Redesigning a nanobody against Immunity protein 10 from Spirosomataceae

Target, Immunity protein 10: MKFSASAVNISKDENDILMIGFLEDENYDNYVVIQFSNDFEEQDKSFNWSKYYLELSKLGGCYSCIDTIILTKKHFEISLNDYGKKVLNYDKISISYDISLEEFTKLQKYINIIFKDEEKIVLKSL

Starting nanobody (numbered sequentially, not by an antibody scheme): QVQLQESGGGLVQPGGSLRLSCAASGTSISKAGMGWYRQAPGKERELVASIFGSGSTDYAESVEGRFTISRDNVKNTLYLQMNSLKPEDTAMYYCRDFFYSSWGQGTQVTVSS

Predicted complex (target, then binder):
Amino acid sequence: MKFSASAVNISKDENDILMIGFLEDENYDNYVVIQFSNDFEEQDKSFNWSKYYLELSKLGGCYSCIDTIILTKKHFEISLNDYGKKVLNYDKISISYDISLEEFTKLQKYINIIFKDEEKIVLKSL
Amino acid sequence: QVQLQESGGGLVQPGGSLRLSCAASGTSISKAGMGWYRQAPGKERELVASIFGSGSTDYAESVEGRFTISRDNVKNTLYLQMNSLKPEDTAMYYCRDFFYSSWGQGTQVTVSS
Repeated sequence: MKFSASAVNISKDENDILMIGFLEDENYDNYVVIQFSNDFEEQDKSFNWSKYYLELSKLGGCYSCIDTIILTKKHFEISLNDYGKKVLNYDKISISYDISLEEFTKLQKYINIIFKDEEKIVLKSL
Repeated sequence: QVQLQESGGGLVQPGGSLRLSCAASGTSISKAGMGWYRQAPGKERELVASIFGSGSTDYAESVEGRFTISRDNVKNTLYLQMNSLKPEDTAMYYCRDFFYSSWGQGTQVTVSS
């Protein structure tokens, strides 16, 4: 999957649910969403491992299925791990975008929150 | 651009049910990532249910097992079936796609004995 994003969502709601989304256009044929919740309630402590959901438009989605992220000011690349490759029958997603420095800073911040304990994130020169 | 209209709210007793509707016009929502949000008095808006273009769904913990999000692609309409309603479900309910920032007027749900 490879596309240029015309719309971007880099947000957090009042429940600390993080959303990172890229949409090609209003047809919704190609989009990517990463959704993350860092819930520390008693019930969720038994699942206190980094749990994010990756959605690849009509291809489907999976939990905790990313191996590597390459992030630049203009490009976002996701490589799936062995689980994600099996579930989605797909390897790599490449997204181009034109976002502000403020949006890019927020994107970097949220990626670091979601993947903070993983050495799989590769931040390339801007 | 998509235009969204919420409806189906009302006054119900605890344990009751309501179905909210979100009629879309201007573009198809059949492939869109969509959500239902709510805003209780004195609180910020929260996402309560999501449906993705794949058909996968996700729910806030507080409503899981009680609420069901669905989509009718022929009618271009998003639904929220709310069962076993509680007083804490009292809020203004909104539908929105994940990428466009416009909020509609919403539909009021009030759960009171």

Nothing here has been measured: every structure and every effect on binding comes from a structure prediction model.

1. S56F: predicted binding deteriorates versus the starting design, which remains the working design. In the binder's CDR2, S56 hydrogen bonds to target Y53. Phenylalanine offers a ring but no hydroxyl, so it cannot keep that bond. The model cannot place the variant reliably, leaving any new contacts unknown.

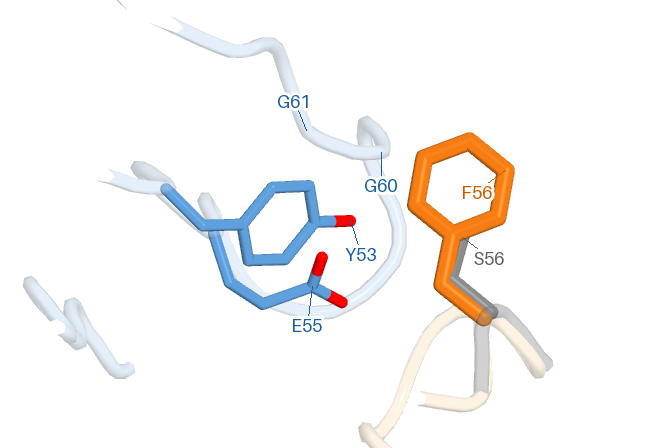
S56F overlaid on the earlier pose near target Y53, E55 and G60, with the old side chain gray, the new one orange and target residues blue. In every panel, a dashed line is a polar contact in that particular model; the description keeps to bonds found in a majority of the models.

2. G53A/F98W is likely a setback. The binder's G53, in CDR2, hydrogen bonds through its backbone to target Y31, while F98, in CDR3, makes a backbone bond to target N9 and rests against M19. Both swaps add bulk, but with no dependable pose for the variant, neither can be singled out.

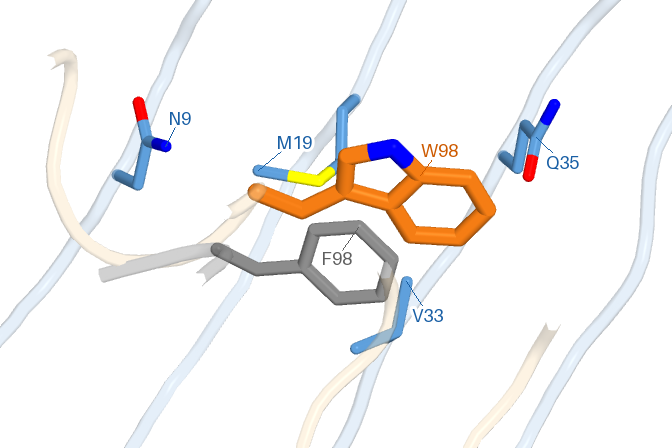
F98W with target N9, M19, V33 and Q35.

3. The model says F98P/F99Y weakens the interface. The binder's F99 nestles among target A7, G21, F22, L23, Y28, Y31 and V33, a largely hydrophobic patch where an added hydroxyl may be unwelcome. Proline at 98 also removes the backbone NH and restricts the CDR3 loop. Either could explain why the docking becomes uncertain.

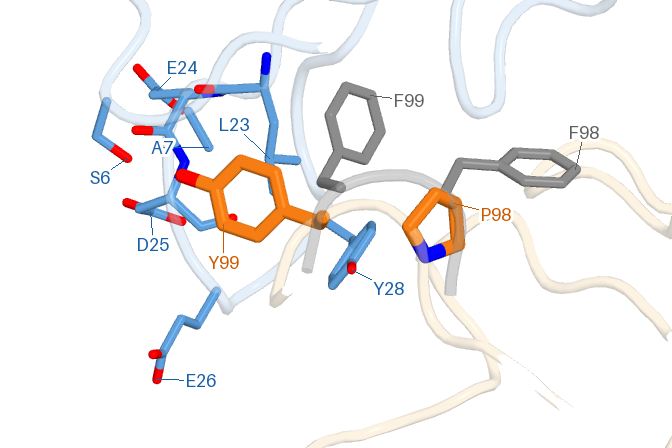
F98P/F99Y overlaid on the earlier pose near target A7, L23, E26 and Y28.

4. Given G53L/S54N, the model expects diminished binding. The binder's S54 hydrogen bonds to target E55 through both side chain and backbone, and sits against G60. With G53 bonded to target Y31, this part of CDR2 hugs the target's strands. Larger residues may not fit, though the model offers no firm pose to check.

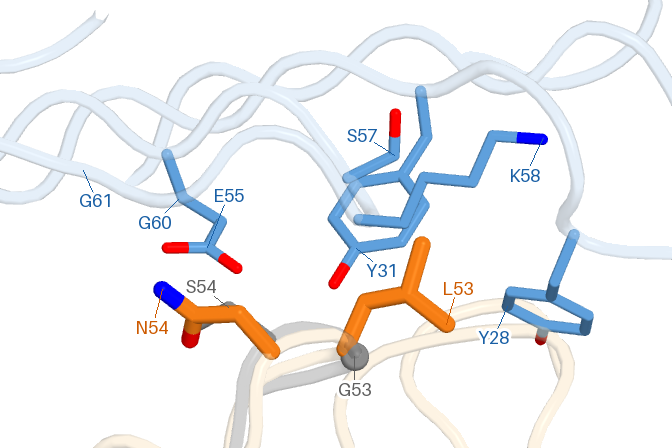
G53L/S54N overlaid on the earlier pose near target Y31, E55, S57 and G60.

5. K31R/A32F, compared with the working design, is predicted to reduce affinity. Both of these CDR1 residues originally lean on target Y28, and the binder's K31 also forms a salt bridge with target D29. Arginine keeps the charge, while phenylalanine needs much more room than alanine. The variant has no trustworthy placement, so crowding is only a guess.

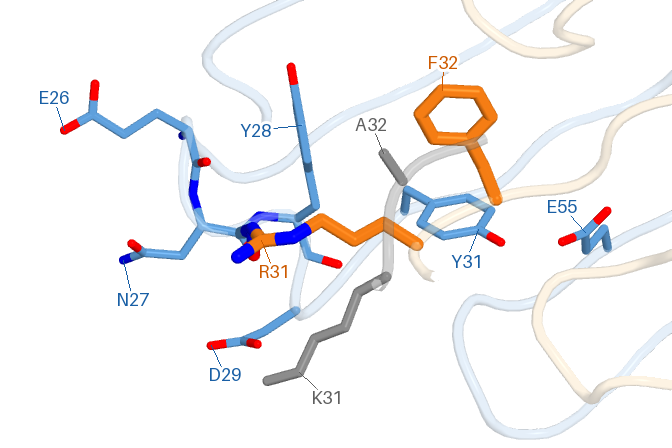
K31R/A32F with target Y28, D29 and Y31.

6. F52Y/G53F: modelled binding falls below that of the working design. The binder's F52 lies across target V33, Y53 and E55. The swaps add a hydroxyl to that ring and a whole new ring next door, where glycine bonds to target Y31. The docking is unresolved, but tight space under CDR2 is a plausible cause.

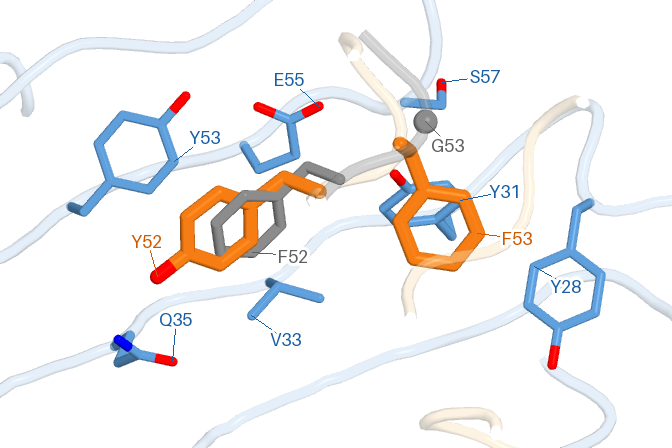
F52Y/G53F overlaid on the earlier pose near target Y31, V33, Y53 and E55.

7. K31R on its own is likely a step backward. Arginine could in principle inherit the lysine's salt bridge to target D29 and its contact with Y28, yet the model no longer settles on a pose. The contacts don't explain why, but keeping the positive charge is evidently not enough.

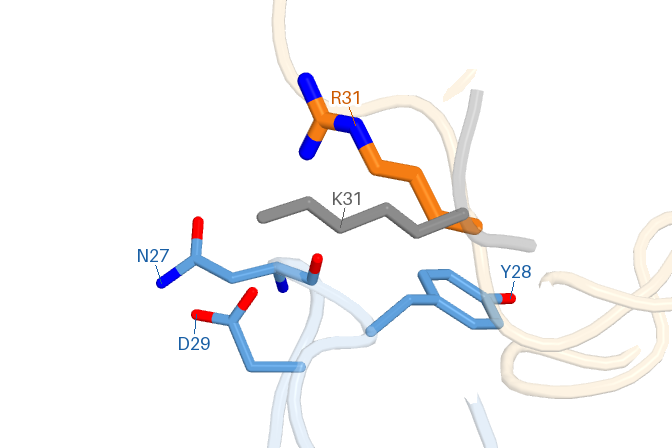
K31R overlaid on the earlier pose near target N27, Y28 and D29.

8. According to the model, K31M/D97V weakens the interface. Methionine cannot form the salt bridge to target D29, and valine in CDR3 cannot make the hydrogen bond from binder D97 to target Y28. Two charged side chains turn greasy at once, and without a credible pose their effects cannot be separated. The starting sequence is still the working design.

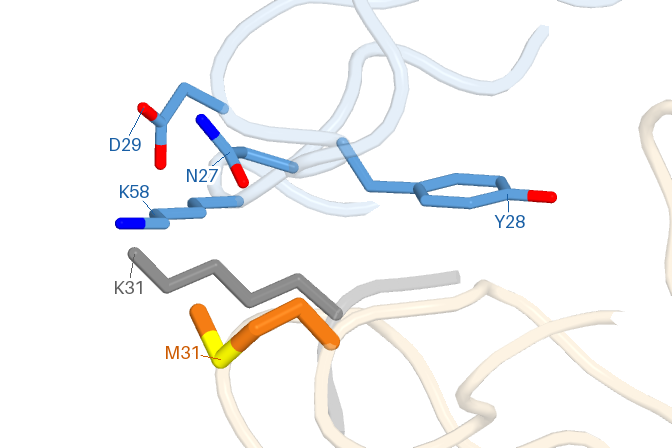
K31M with target N27, Y28, D29 and K58.

9. With A32R/D58N, the model expects improved binding, and this becomes the working design. The binder's R32 keeps alanine's contact with target Y28 and adds a hydrogen bond to it. In CDR2, N58 retains the bond to target Q35 and also reaches Y63, while binder S54 gains a backbone-to-backbone bond with target S57. Both swaps make the binder less negative, which may suit this acidic target.

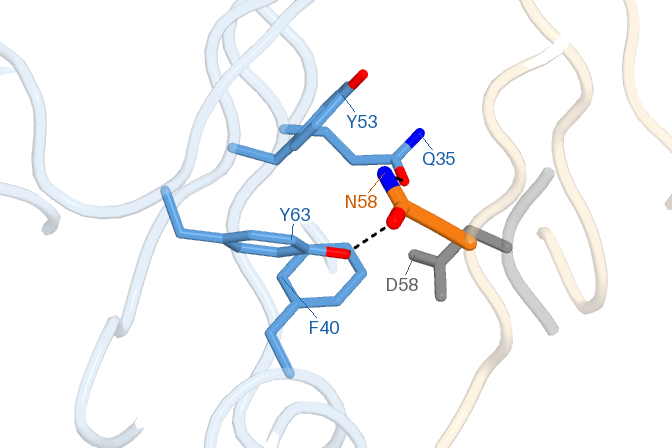
D58N with target Q35, F40, Y53 and Y63.

10. G53S/F99L is predicted to reduce affinity sharply. Leucine is hydrophobic but lacks the broad, flat face that binder F99 presents to target G21, F22, L23, Y28, Y31 and V33. Serine, meanwhile, puts a side chain on the glycine that bonds to target Y31. The model finds no convincing arrangement, and either swap could be responsible.

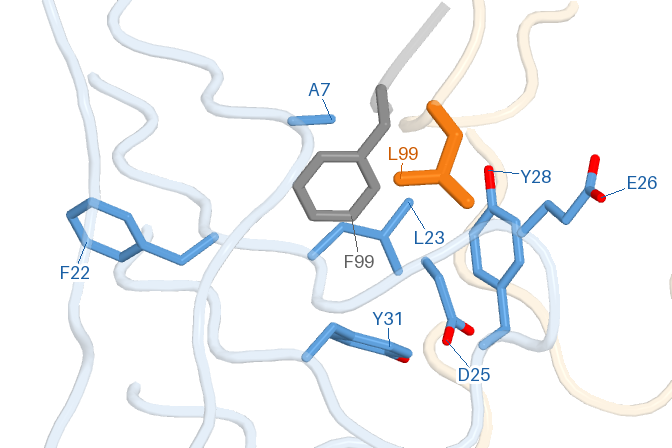
F99L overlaid on the earlier pose near target F22, L23, Y28 and Y31.

11. S50D/F99Y: predicted binding deteriorates badly versus the working design. The binder's S50, in CDR2, hydrogen bonds to target Q35, and aspartate brings a negative charge to that spot. Tyrosine again adds a hydroxyl to the ring in the hydrophobic patch. Both may carry a cost for burying polar groups, but the pose is too uncertain to tell.

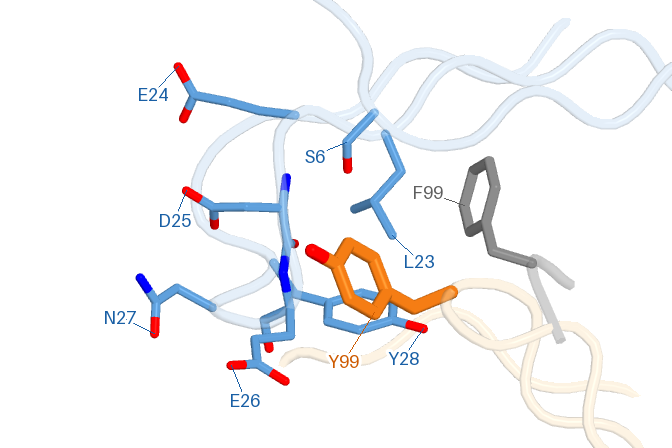
F99Y overlaid on the earlier pose near target L23, E24, E26 and Y28.

12. R32A/S56F is likely an improvement, and both swaps carry forward. The restored A32 gives up arginine's hydrogen bond but touches target Y28 and Y31. F56 trades serine's bond to target Y53 for contact with the rings of Y53 and Y63. Nearby, binder G53 shifts its backbone bond from target Y31 to E55, and binder F52 reaches target Q35, while the salt bridge to target D29 and the backbone bond to target S57 disappear. This sequence differs from the variant in trial 1 only by D58N, so phenylalanine at 56 fares better with asparagine at 58 than with aspartate.

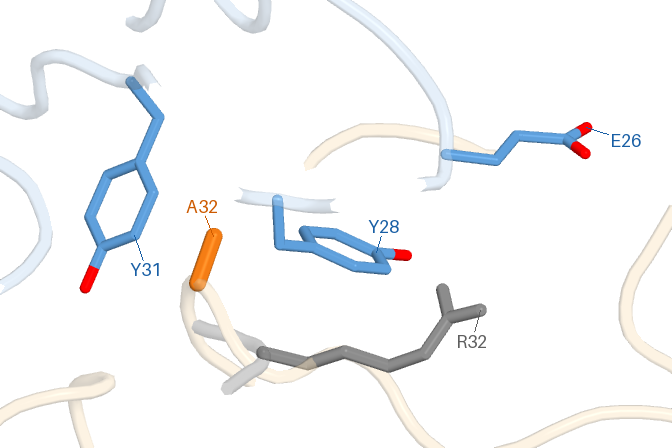
R32A with target E26, Y28 and Y31.

13. The model says A32L/F56P greatly weakens the interface. Leucine needs more room where binder A32 meets target Y28 and Y31. Proline removes the ring lying against target Y53 and Y63 and constrains the CDR2 backbone. No reliable pose emerges to show which matters more.

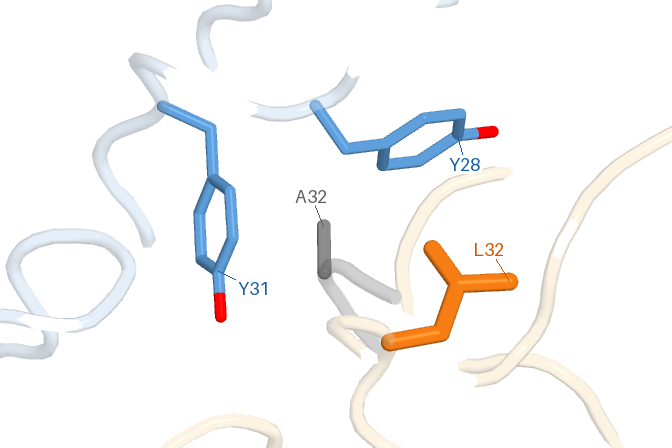
A32L with target Y28 and Y31.

14. Given S30T/S54D, the model expects much poorer binding. Threonine adds a methyl group where binder S30, in CDR1, touches target Y28. Aspartate replaces a serine that hydrogen bonds to target Y53 and E55, putting one negative charge beside another. Repulsion from E55 is a reasonable inference, although the swaps come together and the variant's placement is unclear.

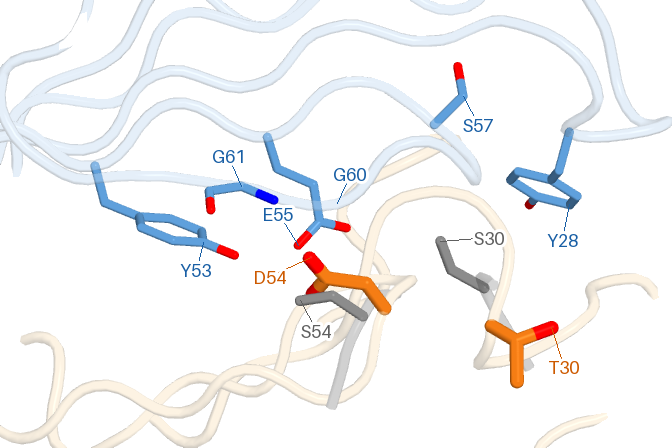
S30T/S54D overlaid on the earlier pose near target Y28, Y53 and E55.

15. G33I is predicted to enhance affinity and joins the working design. The binder's G33, in CDR1, has no steady contact with the target, whereas isoleucine reaches target Y31 and V33, apparently filling a gap with hydrophobic surface. The binder's K31 regains its salt bridge to target D29, though S30 loses touch with target Y28 and framework E46 ends up near the like-charged target E14. With only one swap, the gain belongs to the isoleucine.

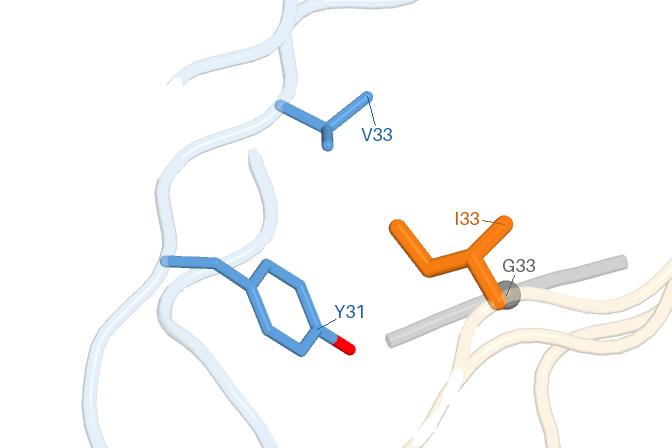
G33I with target Y31 and V33.

16. A32I/I33L: computed binding drops far below that of the working design. The binder's I32 touches target Y28 just as alanine does, while L33 keeps target V33 but loses Y31. Binder D97 also loses its close fit against target Y28, and new framework hydrogen bonds to target D13 and N15 do not compensate. Isoleucine's branching may suit position 33 better, or the extra bulk at 32 may disturb the fit.

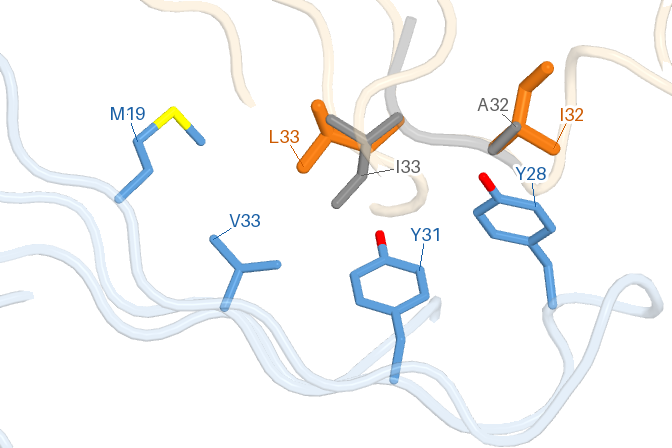
A32I/I33L with target M19, Y28, Y31 and V33.

17. K31G/F98W is likely a gain, and the pair enters the working design. The binder's W98 keeps the backbone bond to target N9 and the contacts with N9 and M19, and its larger ring extends to G21. Glycine at 31 surrenders the salt bridge to target D29 and only grazes target Y28, Y31 and K58, so that bridge seems dispensable. Binder S54 also settles against target E55 and G60. The credit is shared, but the result suggests that trial 2 failed because of G53A or the different surrounding sequence.

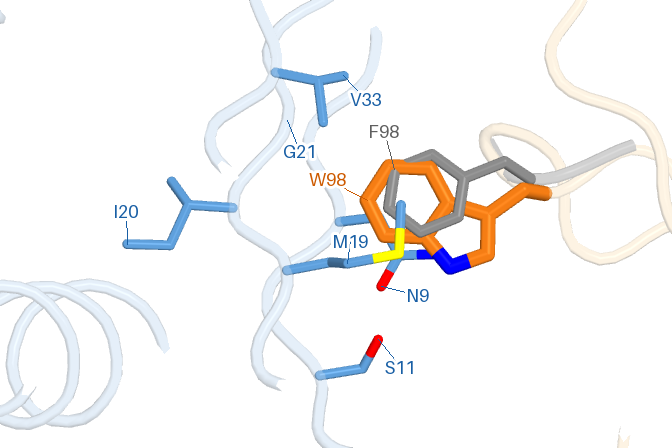
F98W with target N9, M19, G21 and V33.

18. The model says S30H/F56I weakens the interface. The binder's S30 now hydrogen bonds to target K58, and histidine touches that lysine without keeping the bond. I56 still meets target Y53, but has no aromatic ring to lay against it, and binder S54 loses its snug contact with target E55 and G60. The lost bond or a looser CDR2 could account for the decline.

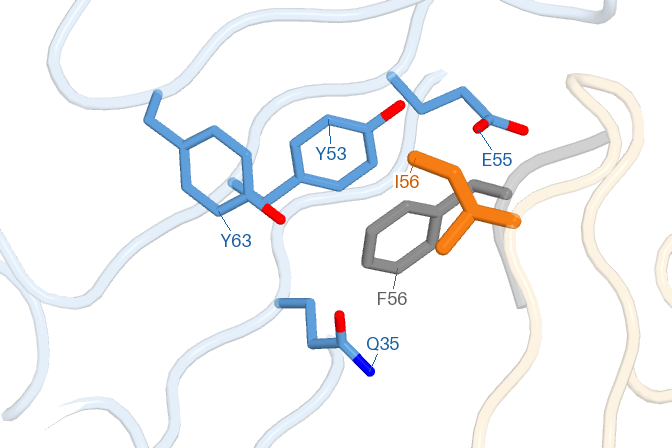
F56I with target Q35, Y53, E55 and Y63.

19. With N58D/F99L, the model expects greatly diminished binding. The binder's D58 still hydrogen bonds to target Q35 but restores a negative charge. L99 keeps target L23 and Y28 and picks up N9 and E26, yet loses G21, F22, Y31 and V33. Binder W98 also loses its backbone bond to target N9, and binder F52 parts from target Y53. Leucine seems unable to hold the ring's place, though the aspartate may contribute too.

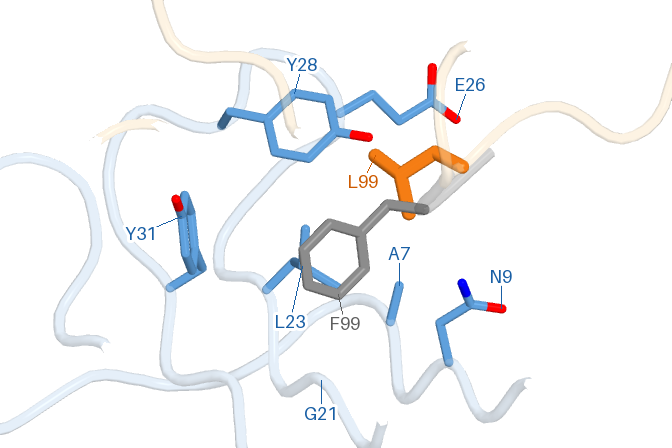
F99L with target N9, G21, L23, Y28 and Y31.

The best design overall is the one from trial 17, which differs from the start by K31G/G33I/S56F/D58N/F98W. It is predicted to bind far better than the starting nanobody, with moderate confidence in the modelled interface.

Final nanobody: QVQLQESGGGLVQPGGSLRLSCAASGTSISGAIMGWYRQAPGKERELVASIFGSGFTNYAESVEGRFTISRDNVKNTLYLQMNSLKPEDTAMYYCRDWFYSSWGQGTQVTVSS

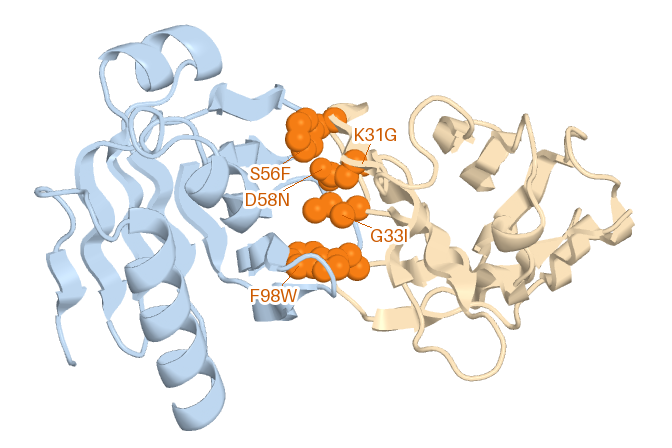
The final complex, with the target pale blue, the binder pale orange and the side chains that differ from the start shown as orange spheres.

So what does this target want? The predictions favor hydrophobic side chains laid over its strands. In the binder's CDR3, that means phenylalanine at 99 against target G21, F22, L23, Y28, Y31 and V33, with tryptophan at 98 over target N9, M19 and G21. Binder D97 and Y100 add hydrogen bonds to the target loop at Y28 and E26. In CDR1, isoleucine at 33 covers target Y31 and V33, and is the one gain achieved by a single swap.

In CDR2, the predictions favor rings at 52 and 56 against target Y53, with a neutral asparagine at 58 bonding to target Q35. Between the rings, binder G53 and S54 stay small and hydrogen bond to target Y31 and E55. Small residues also serve at binder positions 30 to 32, where serine bonds to target K58 and alanine touches target Y28.

The modelled outcomes argue against replacing binder G53 or F99, putting proline in the contacting loops, adding large hydrophobic groups at 32, or placing aspartate at 50, 54 or 58. Most of those warnings come from paired swaps, so they are tentative. Arginine at 31 does poorly even alone, and a residue that disappoints in one sequence, like phenylalanine at 56, can earn its place once a neighbor changes.